Researcher: An acidic aspartate in a loop stands out on this face of the target, ComFB, a competence protein from Bacillota. A tyrosine lies close by in the same loop, and greasy helix positions run alongside. What faces them?

Modeller: A small helical binder. Every structure and every outcome discussed here is computed; nothing is measured, so whether any design really binds is unknown.

Researcher: These are the two chains.
Target: MVVNYMEEIVENYLNNVLKTDKTYADTCKCSSCMDDMMAKALNNLKPYYITTKKGEIFAEYSSLETQHQAEVITEVIKAIEFVTKNKKHQ
Starting binder, the first reference: GQKKLTIKQLKTIFKFLFRQLYQLIKDDDKSDRRIRAILNSLSFVAREIKKLSKRSREEFVRPFSEYFRSLQKSKNPTVSFEIREIYRYLIQ

Co-folded model of the target and the binder:
Amino acid sequence: MVVNYMEEIVENYLNNVLKTDKTYADTCKCSSCMDDMMAKALNNLKPYYITTKKGEIFAEYSSLETQHQAEVITEVIKAIEFVTKNKKHQ
Amino acid sequence: GQKKLTIKQLKTIFKFLFRQLYQLIKDDDKSDRRIRAILNSLSFVAREIKKLSKRSREEFVRPFSEYFRSLQKSKNPTVSFEIREIYRYLIQ
Repeated sequence: MVVNYMEEIVENYLNNVLKTDKTYADTCKCSSCMDDMMAKALNNLKPYYITTKKGEIFAEYSSLETQHQAEVITEVIKAIEFVTKNKKHQ
Repeated sequence: GQKKLTIKQLKTIFKFLFRQLYQLIKDDDKSDRRIRAILNSLSFVAREIKKLSKRSREEFVRPFSEYFRSLQKSKNPTVSFEIREIYRYLIQ
């Protein structure tokens, strides 16, 4: 199966920021807002397609070497703020 | 399109990257590639921080002083060297 590994990376970064950074403690974490944040971040990042068929291509570190972690975390932060600023859901 | 990162955003990004680096070093992760990738990312963010006025950069760096001090003492020579270079770059 072909999957976009960036989805896993973005989800991990998003969850980490929302759990650990007090700056975003008031951010809505409902499934709809989380999905919107995921979509916004992913649409601004190059996908990293991998196969899961062999079970050995879960090497996350190689994708991080080809795309700077700073670029990924930047788009995650922008996505949190974009969804918060533009959401109608309360 | 947002082109310029705010100081608040830069602080969040810097904290995230330091936490990731610190976790890799503590876990004695064997992947030097992951460590080098985080150091490159810290350098990238440092270039964004450099665009701030000197006063703003000094105020920005101050809450990260413990990360800089601790990581400069790392047993990993790549970490200690690169962290020292990033610090020097930011305080110039």

Modeller: The aspartate is target Asp21 and the tyrosine is target Tyr24. Binder helix 1 covers them: Lys15 forms a salt bridge with Asp21, Thr12 hydrogen-bonds to it, and Phe16 lies against target Tyr13, Asn16 and Ile73. Helix 2 runs along target residues 60 to 70.

Researcher: Take R19L/L17G, both on helix 1. Arg19 hydrogen-bonds to target Thr20, while Leu17 only grazes target Gln69. What follows?

Modeller: The pair is predicted to be strongly damaging, so the reference stays. The model no longer places the binder with confidence, leaving no new contacts to read. Glycine loosens helices, which may contribute, but the two replacements can't be separated.

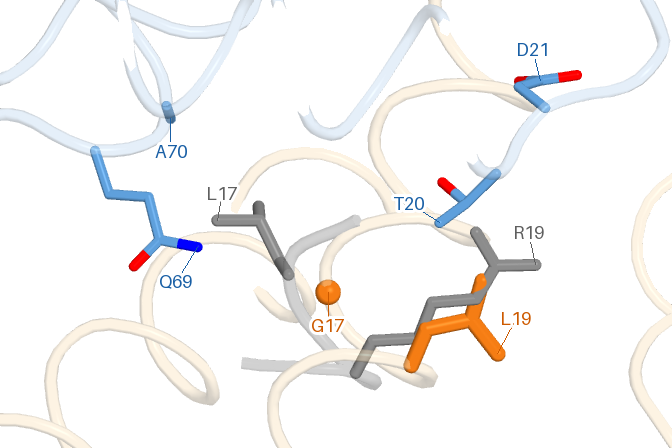
Close-up of R19L/L17G near target Thr20, Asp21, Gln69 and Ala70, with old side chains gray, new ones orange and target residues blue. The close-ups each come from a single predicted structure, whose polar contacts are dashed; the text counts only contacts that most of the models share.

Researcher: And F16W/I13L? Phe16 has the contacts you describe, and Ile13 rests on target Ile73 and Thr74.

Modeller: Strongly damaging, by prediction, and the reference is unchanged. Again the pose is too uncertain to show contacts. Tryptophan is bulkier than phenylalanine and may not fit beside target Tyr13, though I13L could share the blame.

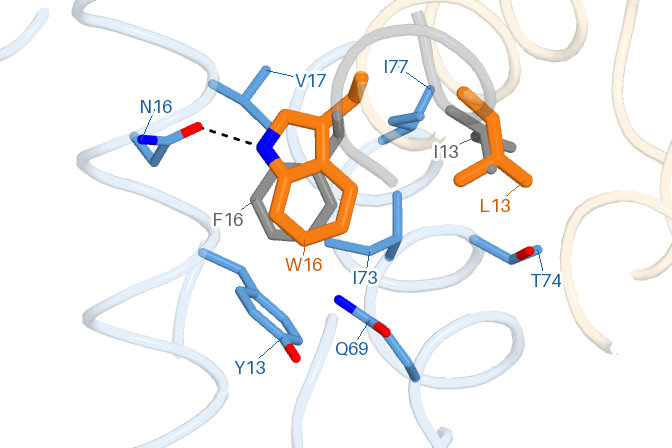
Close-up of F16W/I13L near target Tyr13, Asn16, Ile73 and Thr74.

Researcher: Now F16T/S41Q. This one shrinks Phe16 and lengthens Ser41, a helix 2 residue that just brushes target Gln69 and Ala70.

Modeller: This design is predicted to be damaging, plainly but not drastically, and the reference holds. Thr16 still meets target Tyr13 and Ile73 but loses Asn16. The Gln41 side chain hydrogen-bonds to the backbone of target Gln67 and Ala70. Those added bonds don't rescue the design, perhaps because threonine offers much less greasy surface than phenylalanine.

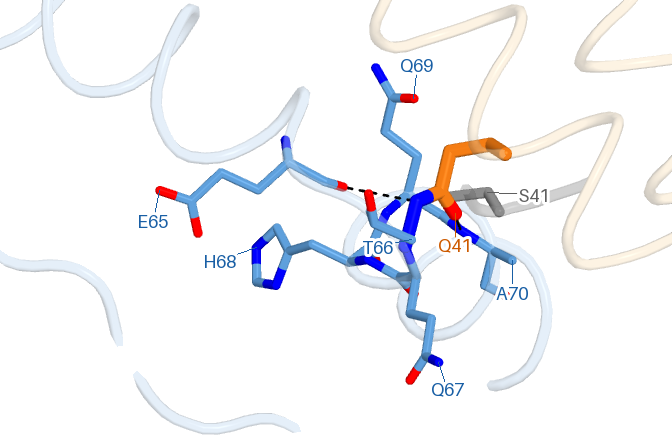
Close-up of S41Q near target Glu65, Thr66, Gln67, Gln69 and Ala70.

Researcher: On helix 2, R33Y/R34T removes two positive charges. Arg33 lies on target Tyr61; Arg34 does too, and also pairs with target Glu60 in a salt bridge. Does that matter?

Modeller: Apparently little: the pair is predicted to be tolerated, about level with the reference, which is kept. Tyr33 now rests on target Glu65 and Thr34 on target Leu64. The lost salt bridge may contribute little here, or the new contacts may offset it.

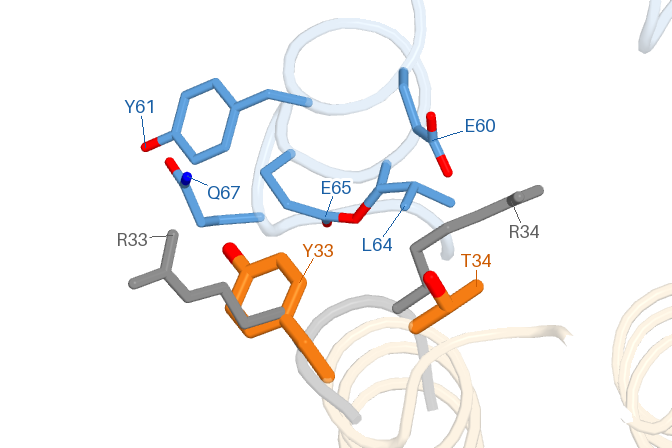
Close-up of R33Y/R34T near target Glu60, Tyr61, Leu64 and Glu65.

Researcher: What about K15I/L17A? Lys15 holds the salt bridge to target Asp21, and Leu17 has its slight touch on target Gln69.

Modeller: It is predicted to be strongly damaging, and the reference stands. No trustworthy placement remains. Isoleucine can't pair with an acid, which is a likely reason, though L17A comes along with it.

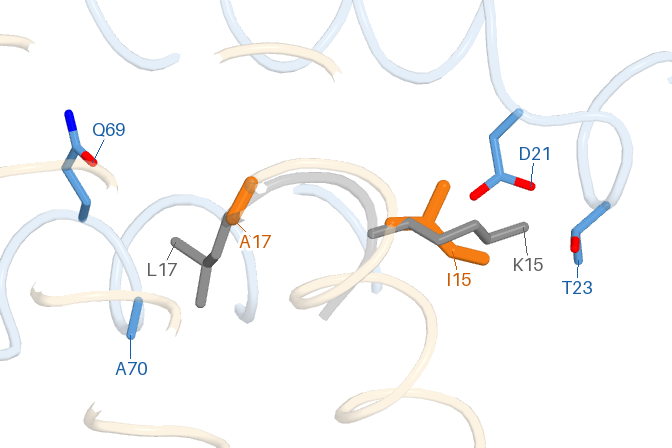
Close-up of K15I/L17A near target Asp21, Thr23, Gln69 and Ala70.

Researcher: Then T12D/S41N. Thr12 hydrogen-bonds to target Asp21 and lies against target Tyr24 and Ile77; Ser41 brushes target Gln69 and Ala70.

Modeller: The prediction is strongly damaging, with the reference retained and the binder's position left unresolved. Asp12 would put a negative charge near target Asp21, so repulsion is a reasonable inference. S41N is not tested apart from it.

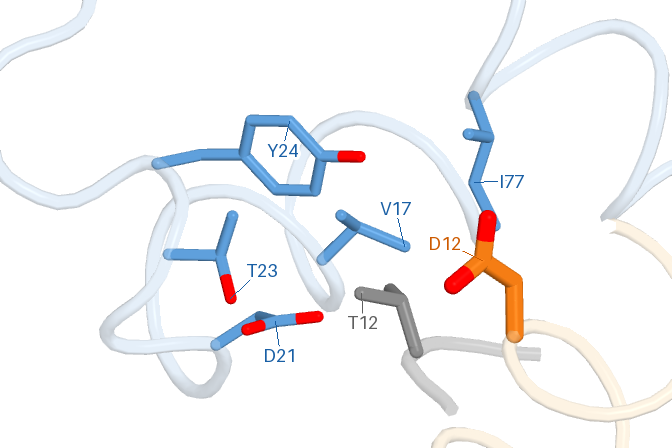
Close-up of T12D near target Val17, Asp21, Thr23, Tyr24 and Ile77.

Researcher: K8Y/A37K spans both helices. Lys8 sits against target Thr23, and Ala37 against target Glu65. Could a lysine at 37 profit from that glutamate?

Modeller: Not in this combination, which is predicted to be strongly damaging; the reference remains. The model finds no reliable arrangement, so no pairing with Glu65 can be claimed. Lysine is far larger than alanine and may crowd helix 2, but K8Y is an equal suspect.

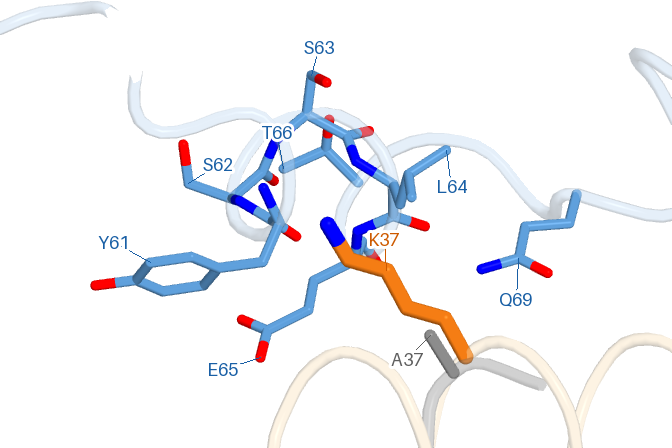
Close-up of A37K, laid onto the earlier design's pose, near target Tyr61, Glu65, Thr66 and Gln69.

Researcher: K8Y/Q9K keeps the tyrosine at 8 but alters its neighbor. Gln9 touches target Ile77 and Glu81 and hydrogen-bonds to Glu81.

Modeller: Also strongly damaging in the predictions, so the reference is carried on. The pose is again unsure. Lys9 should suit acidic Glu81 by charge, so the contacts don't explain the result. K8Y is common to both damaging designs, which raises suspicion without isolating it.

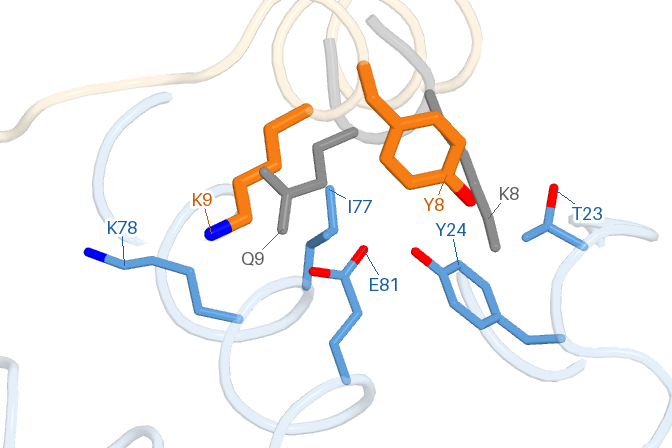
Close-up of K8Y/Q9K near target Thr23, Tyr24, Ile77 and Glu81.

Researcher: F16Y/F44Y adds a hydroxyl to two rings. Phe16 lies on target Tyr13, Asn16 and Ile73, and Phe44, on helix 2, lies on target Ala70.

Modeller: That small chemical change is predicted to be strongly damaging, and the reference is kept. No dependable contacts survive to compare. The extra polar groups may sit badly beside greasy Ile73 and Ala70, but which tyrosine matters more is unknown.

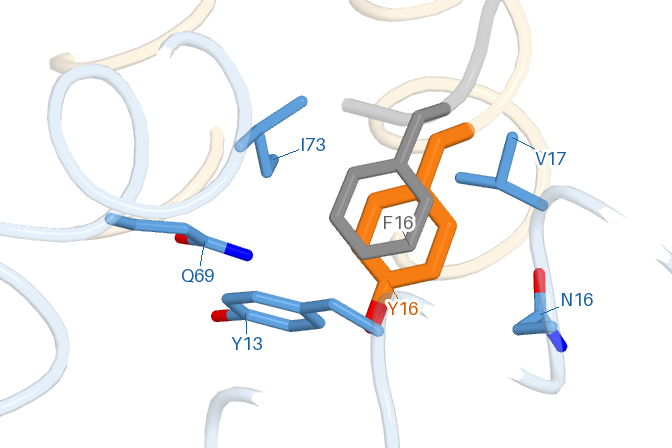
Close-up of F16Y near target Tyr13, Asn16, Val17 and Ile73.

Researcher: F16L/A37L is greasy at both positions. Phe16 has the same neighbors, and Ala37 rests on target Glu65.

Modeller: It is predicted to be strongly damaging as well, leaving the reference in place and the binding pose in doubt. Leucine lacks the aromatic ring of phenylalanine, a possible cause, while A37L adds bulk on helix 2. The pair can't say which counts.

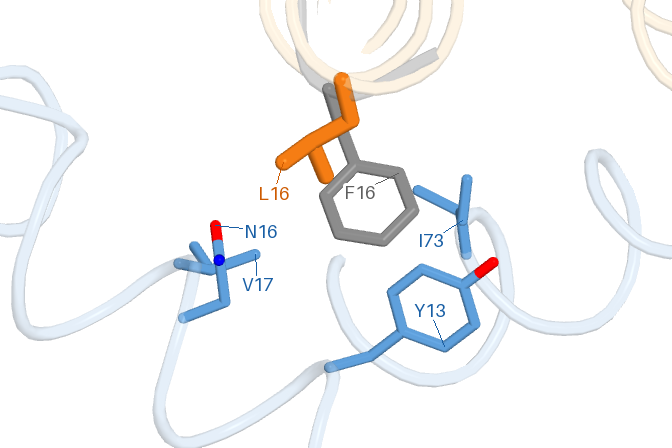
Close-up of F16L near target Tyr13, Asn16, Val17 and Ile73.

Researcher: A37F/I38Y puts two rings side by side on helix 2. Ala37 touches target Glu65; Ile38 barely reaches target Gln69.

Modeller: Strongly damaging is the prediction, and the reference does not move. The model can't settle on a pose. Two large side chains may be too much for this close-packed stretch, though neither is tested alone.

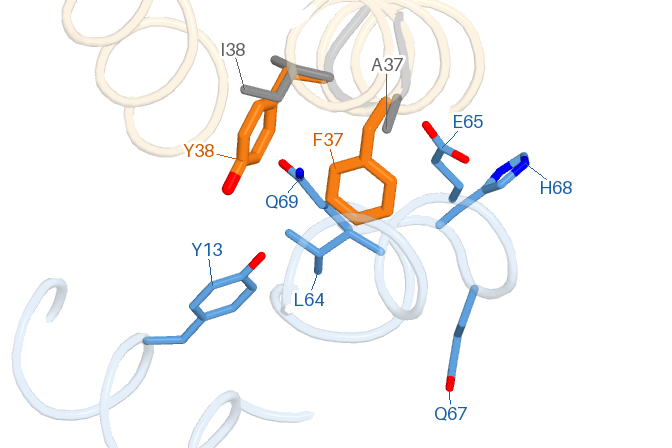
Close-up of A37F/I38Y, laid onto the earlier design's pose, near target Leu64, Glu65, Gln67 and Gln69.

Researcher: Consider Q2S/T12A. Gln2, in the leading loop, has no steady contact with the target. Thr12 hydrogen-bonds to target Asp21 and lies on Tyr24 and Ile77, so alanine would give up that bond.

Modeller: It does, yet the design is predicted to be advantageous, and it becomes the new reference. Ala12 keeps its contact with target Tyr24 and Ile77. Lys15 now lies against Asp21, and the backbone of Ser2 hydrogen-bonds to target Lys78. Small, greasy alanine may simply suit the spot beside Tyr24 and Ile77, but the gain belongs to the pair.

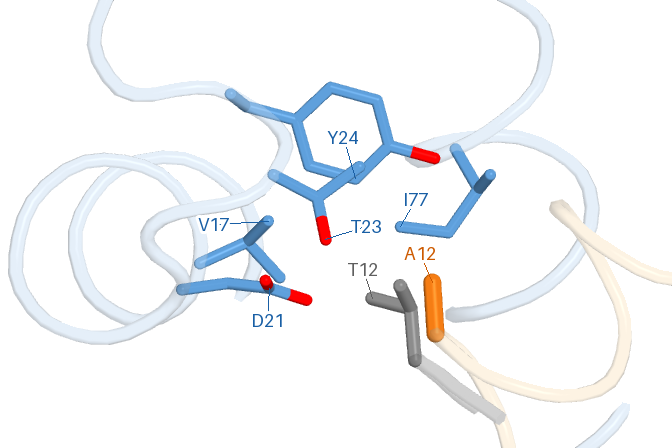
Close-up of T12A near target Asp21, Tyr24 and Ile77.

Researcher: From that reference comes L5M/K15I. Leu5 sits on target Thr74, and Lys15 both touches and salt-bridges target Asp21.

Modeller: The design is predicted to be strongly damaging, so the Q2S/T12A reference stays. Here the contacts can be read: Met5 still rests on Thr74, while Ile15 hardly reaches Asp21. Loss of the charge pair is the likelier reason, consistent with the earlier K15I design.

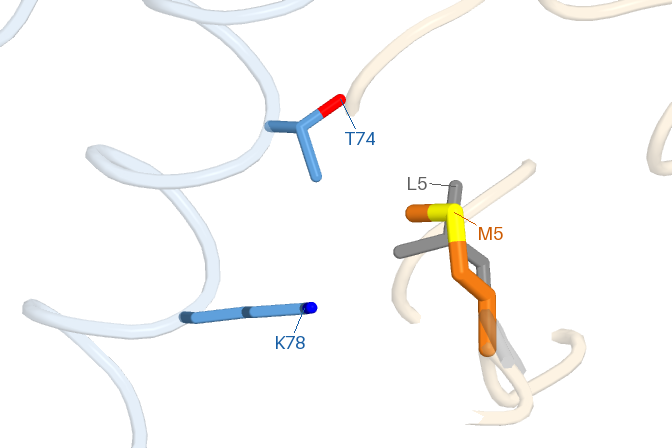
Close-up of L5M near target Thr74 and Lys78.

Researcher: L5A/F16L trims two greasy side chains: Leu5 on target Thr74, and Phe16 on target Tyr13, Asn16 and Ile73.

Modeller: Strongly damaging, the predictions say, with no change of reference and no firm pose. Less greasy surface at both places is a plausible cause. F16L now appears in two such designs, each time with a partner.

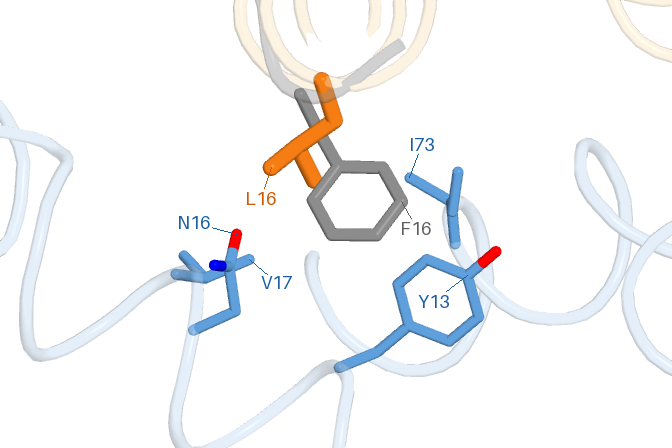
Close-up of F16L near target Tyr13, Asn16, Val17 and Ile73.

Researcher: K15R/Q20N keeps the positive charge at 15. Lys15 touches and salt-bridges target Asp21; Gln20 only skims target Asn16.

Modeller: This pair is predicted to be advantageous and becomes the reference. Arg15 retains the salt bridge and adds a hydrogen bond to target Thr23. Asn20 still only skims Asn16. Elsewhere, Arg33 gains a hydrogen bond to target Ser62, and Lys8 leaves Thr23. Arginine can keep the charge while offering more hydrogen bonding, a likely reason, though Q20N is not separated out.

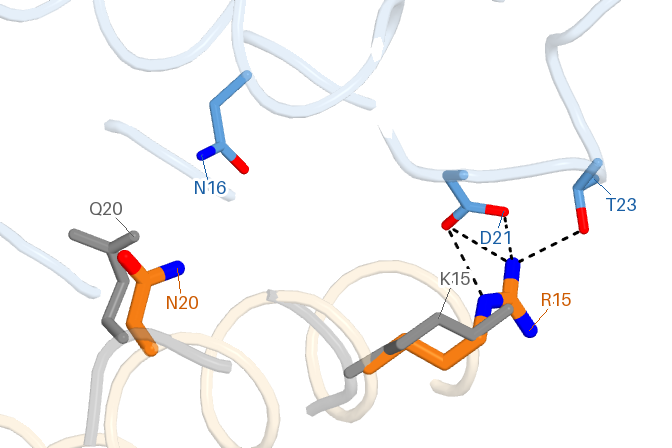
Close-up of K15R/Q20N near target Asn16, Asp21 and Thr23.

Researcher: A37S/S41Q brings polar groups to helix 2. In this reference, Ala37 lies on target Thr66, while Ser41 hydrogen-bonds to target Gln69 and rests on Ala70.

Modeller: It is predicted to be damaging, to a plain degree, and the reference stays. Oddly, the Ser37 side chain gains a hydrogen bond to the backbone of Thr66, and that of Gln41 bonds to the backbone of Thr66, Gln69 and Ala70. Leu17 loses Gln69, and Arg33 loses Ser62. Those losses may matter, but the contacts don't clearly explain the result.

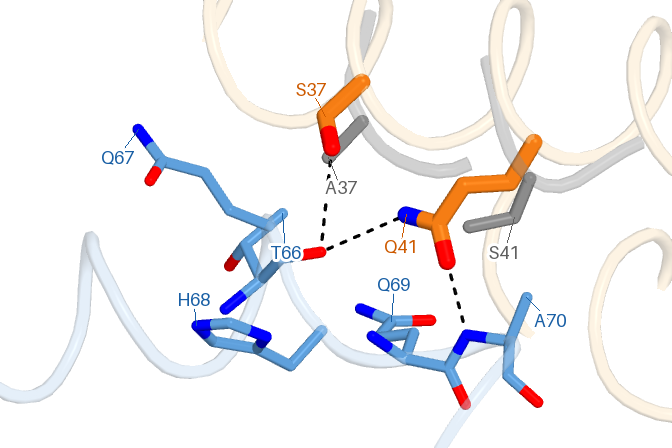
Close-up of A37S/S41Q near target Thr66, Gln67, Gln69 and Ala70.

Researcher: F16G/R19S strips down helix 1. Phe16 now touches target Tyr13, Asn16, Val17 and Ile73; Arg19 lies on target Thr20.

Modeller: Strongly damaging, according to the predictions, with the reference kept and no clear pose. Glycine has no side chain to cover that greasy patch, the probable reason, though R19S may add to the harm.

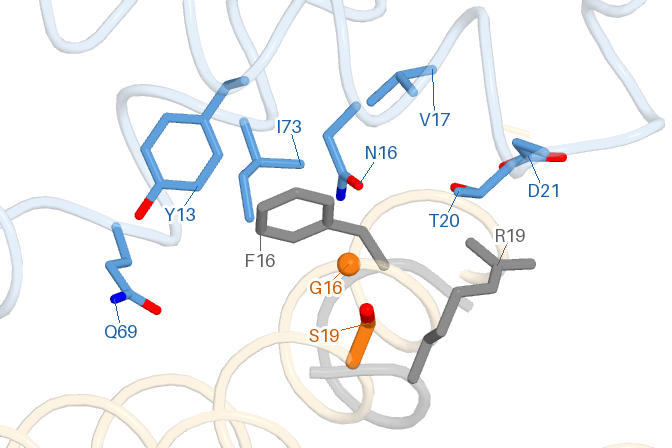
Close-up of F16G/R19S near target Tyr13, Asn16, Val17, Thr20 and Ile73.

Researcher: Which design stands at the end?

Modeller: The one carrying Q2S/T12A and K15R/Q20N. It is predicted to be far better than the starting binder, with a confidently modelled interface.
Final binder: GSKKLTIKQLKAIFRFLFRNLYQLIKDDDKSDRRIRAILNSLSFVAREIKKLSKRSREEFVRPFSEYFRSLQKSKNPTVSFEIREIYRYLIQ

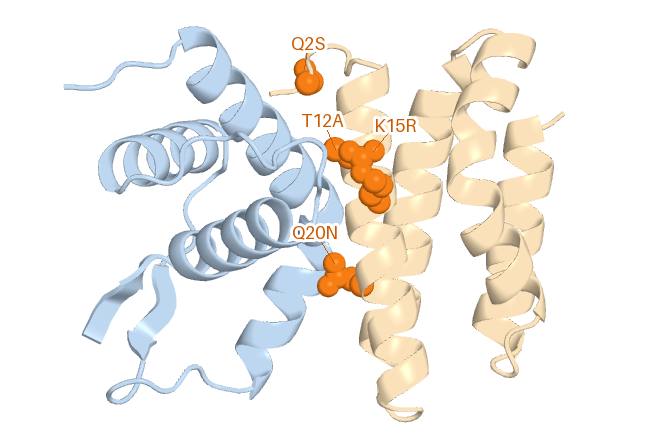
The whole final complex, with the target pale blue, the binder pale orange and the side chains that differ from the start as orange spheres.

Researcher: So what does this target want from a binder?

Modeller: The predictions favor a positive charge at binder position 15, facing target Asp21. Arginine or lysine serves, and both isoleucine designs fail badly. Position 12 favors a small side chain against target Tyr24 and Ile77; an acid there is best avoided. Position 16 favors phenylalanine, since every design that replaces it does worse, though always with a second replacement.

Researcher: And the rest of the interface?

Modeller: Greasy Leu5 and Ile13 cover target Thr74, and Ile13 also covers Ile73; keeping them is the cautious choice. So is keeping Lys8, which salt-bridges target Glu81 in the final model, Gln9, which hydrogen-bonds to that same glutamate, and Arg19, beside target Thr20. On helix 2, small residues look best at 37 and 41, near target Thr66, Gln69 and Ala70. Large side chains at 37 accompany strong losses, and extra hydrogen bonds there don't guarantee a gain. Phe44 is best left without a hydroxyl, with the doubt that F44Y is only seen beside F16Y. Positions 33 and 34 look more forgiving.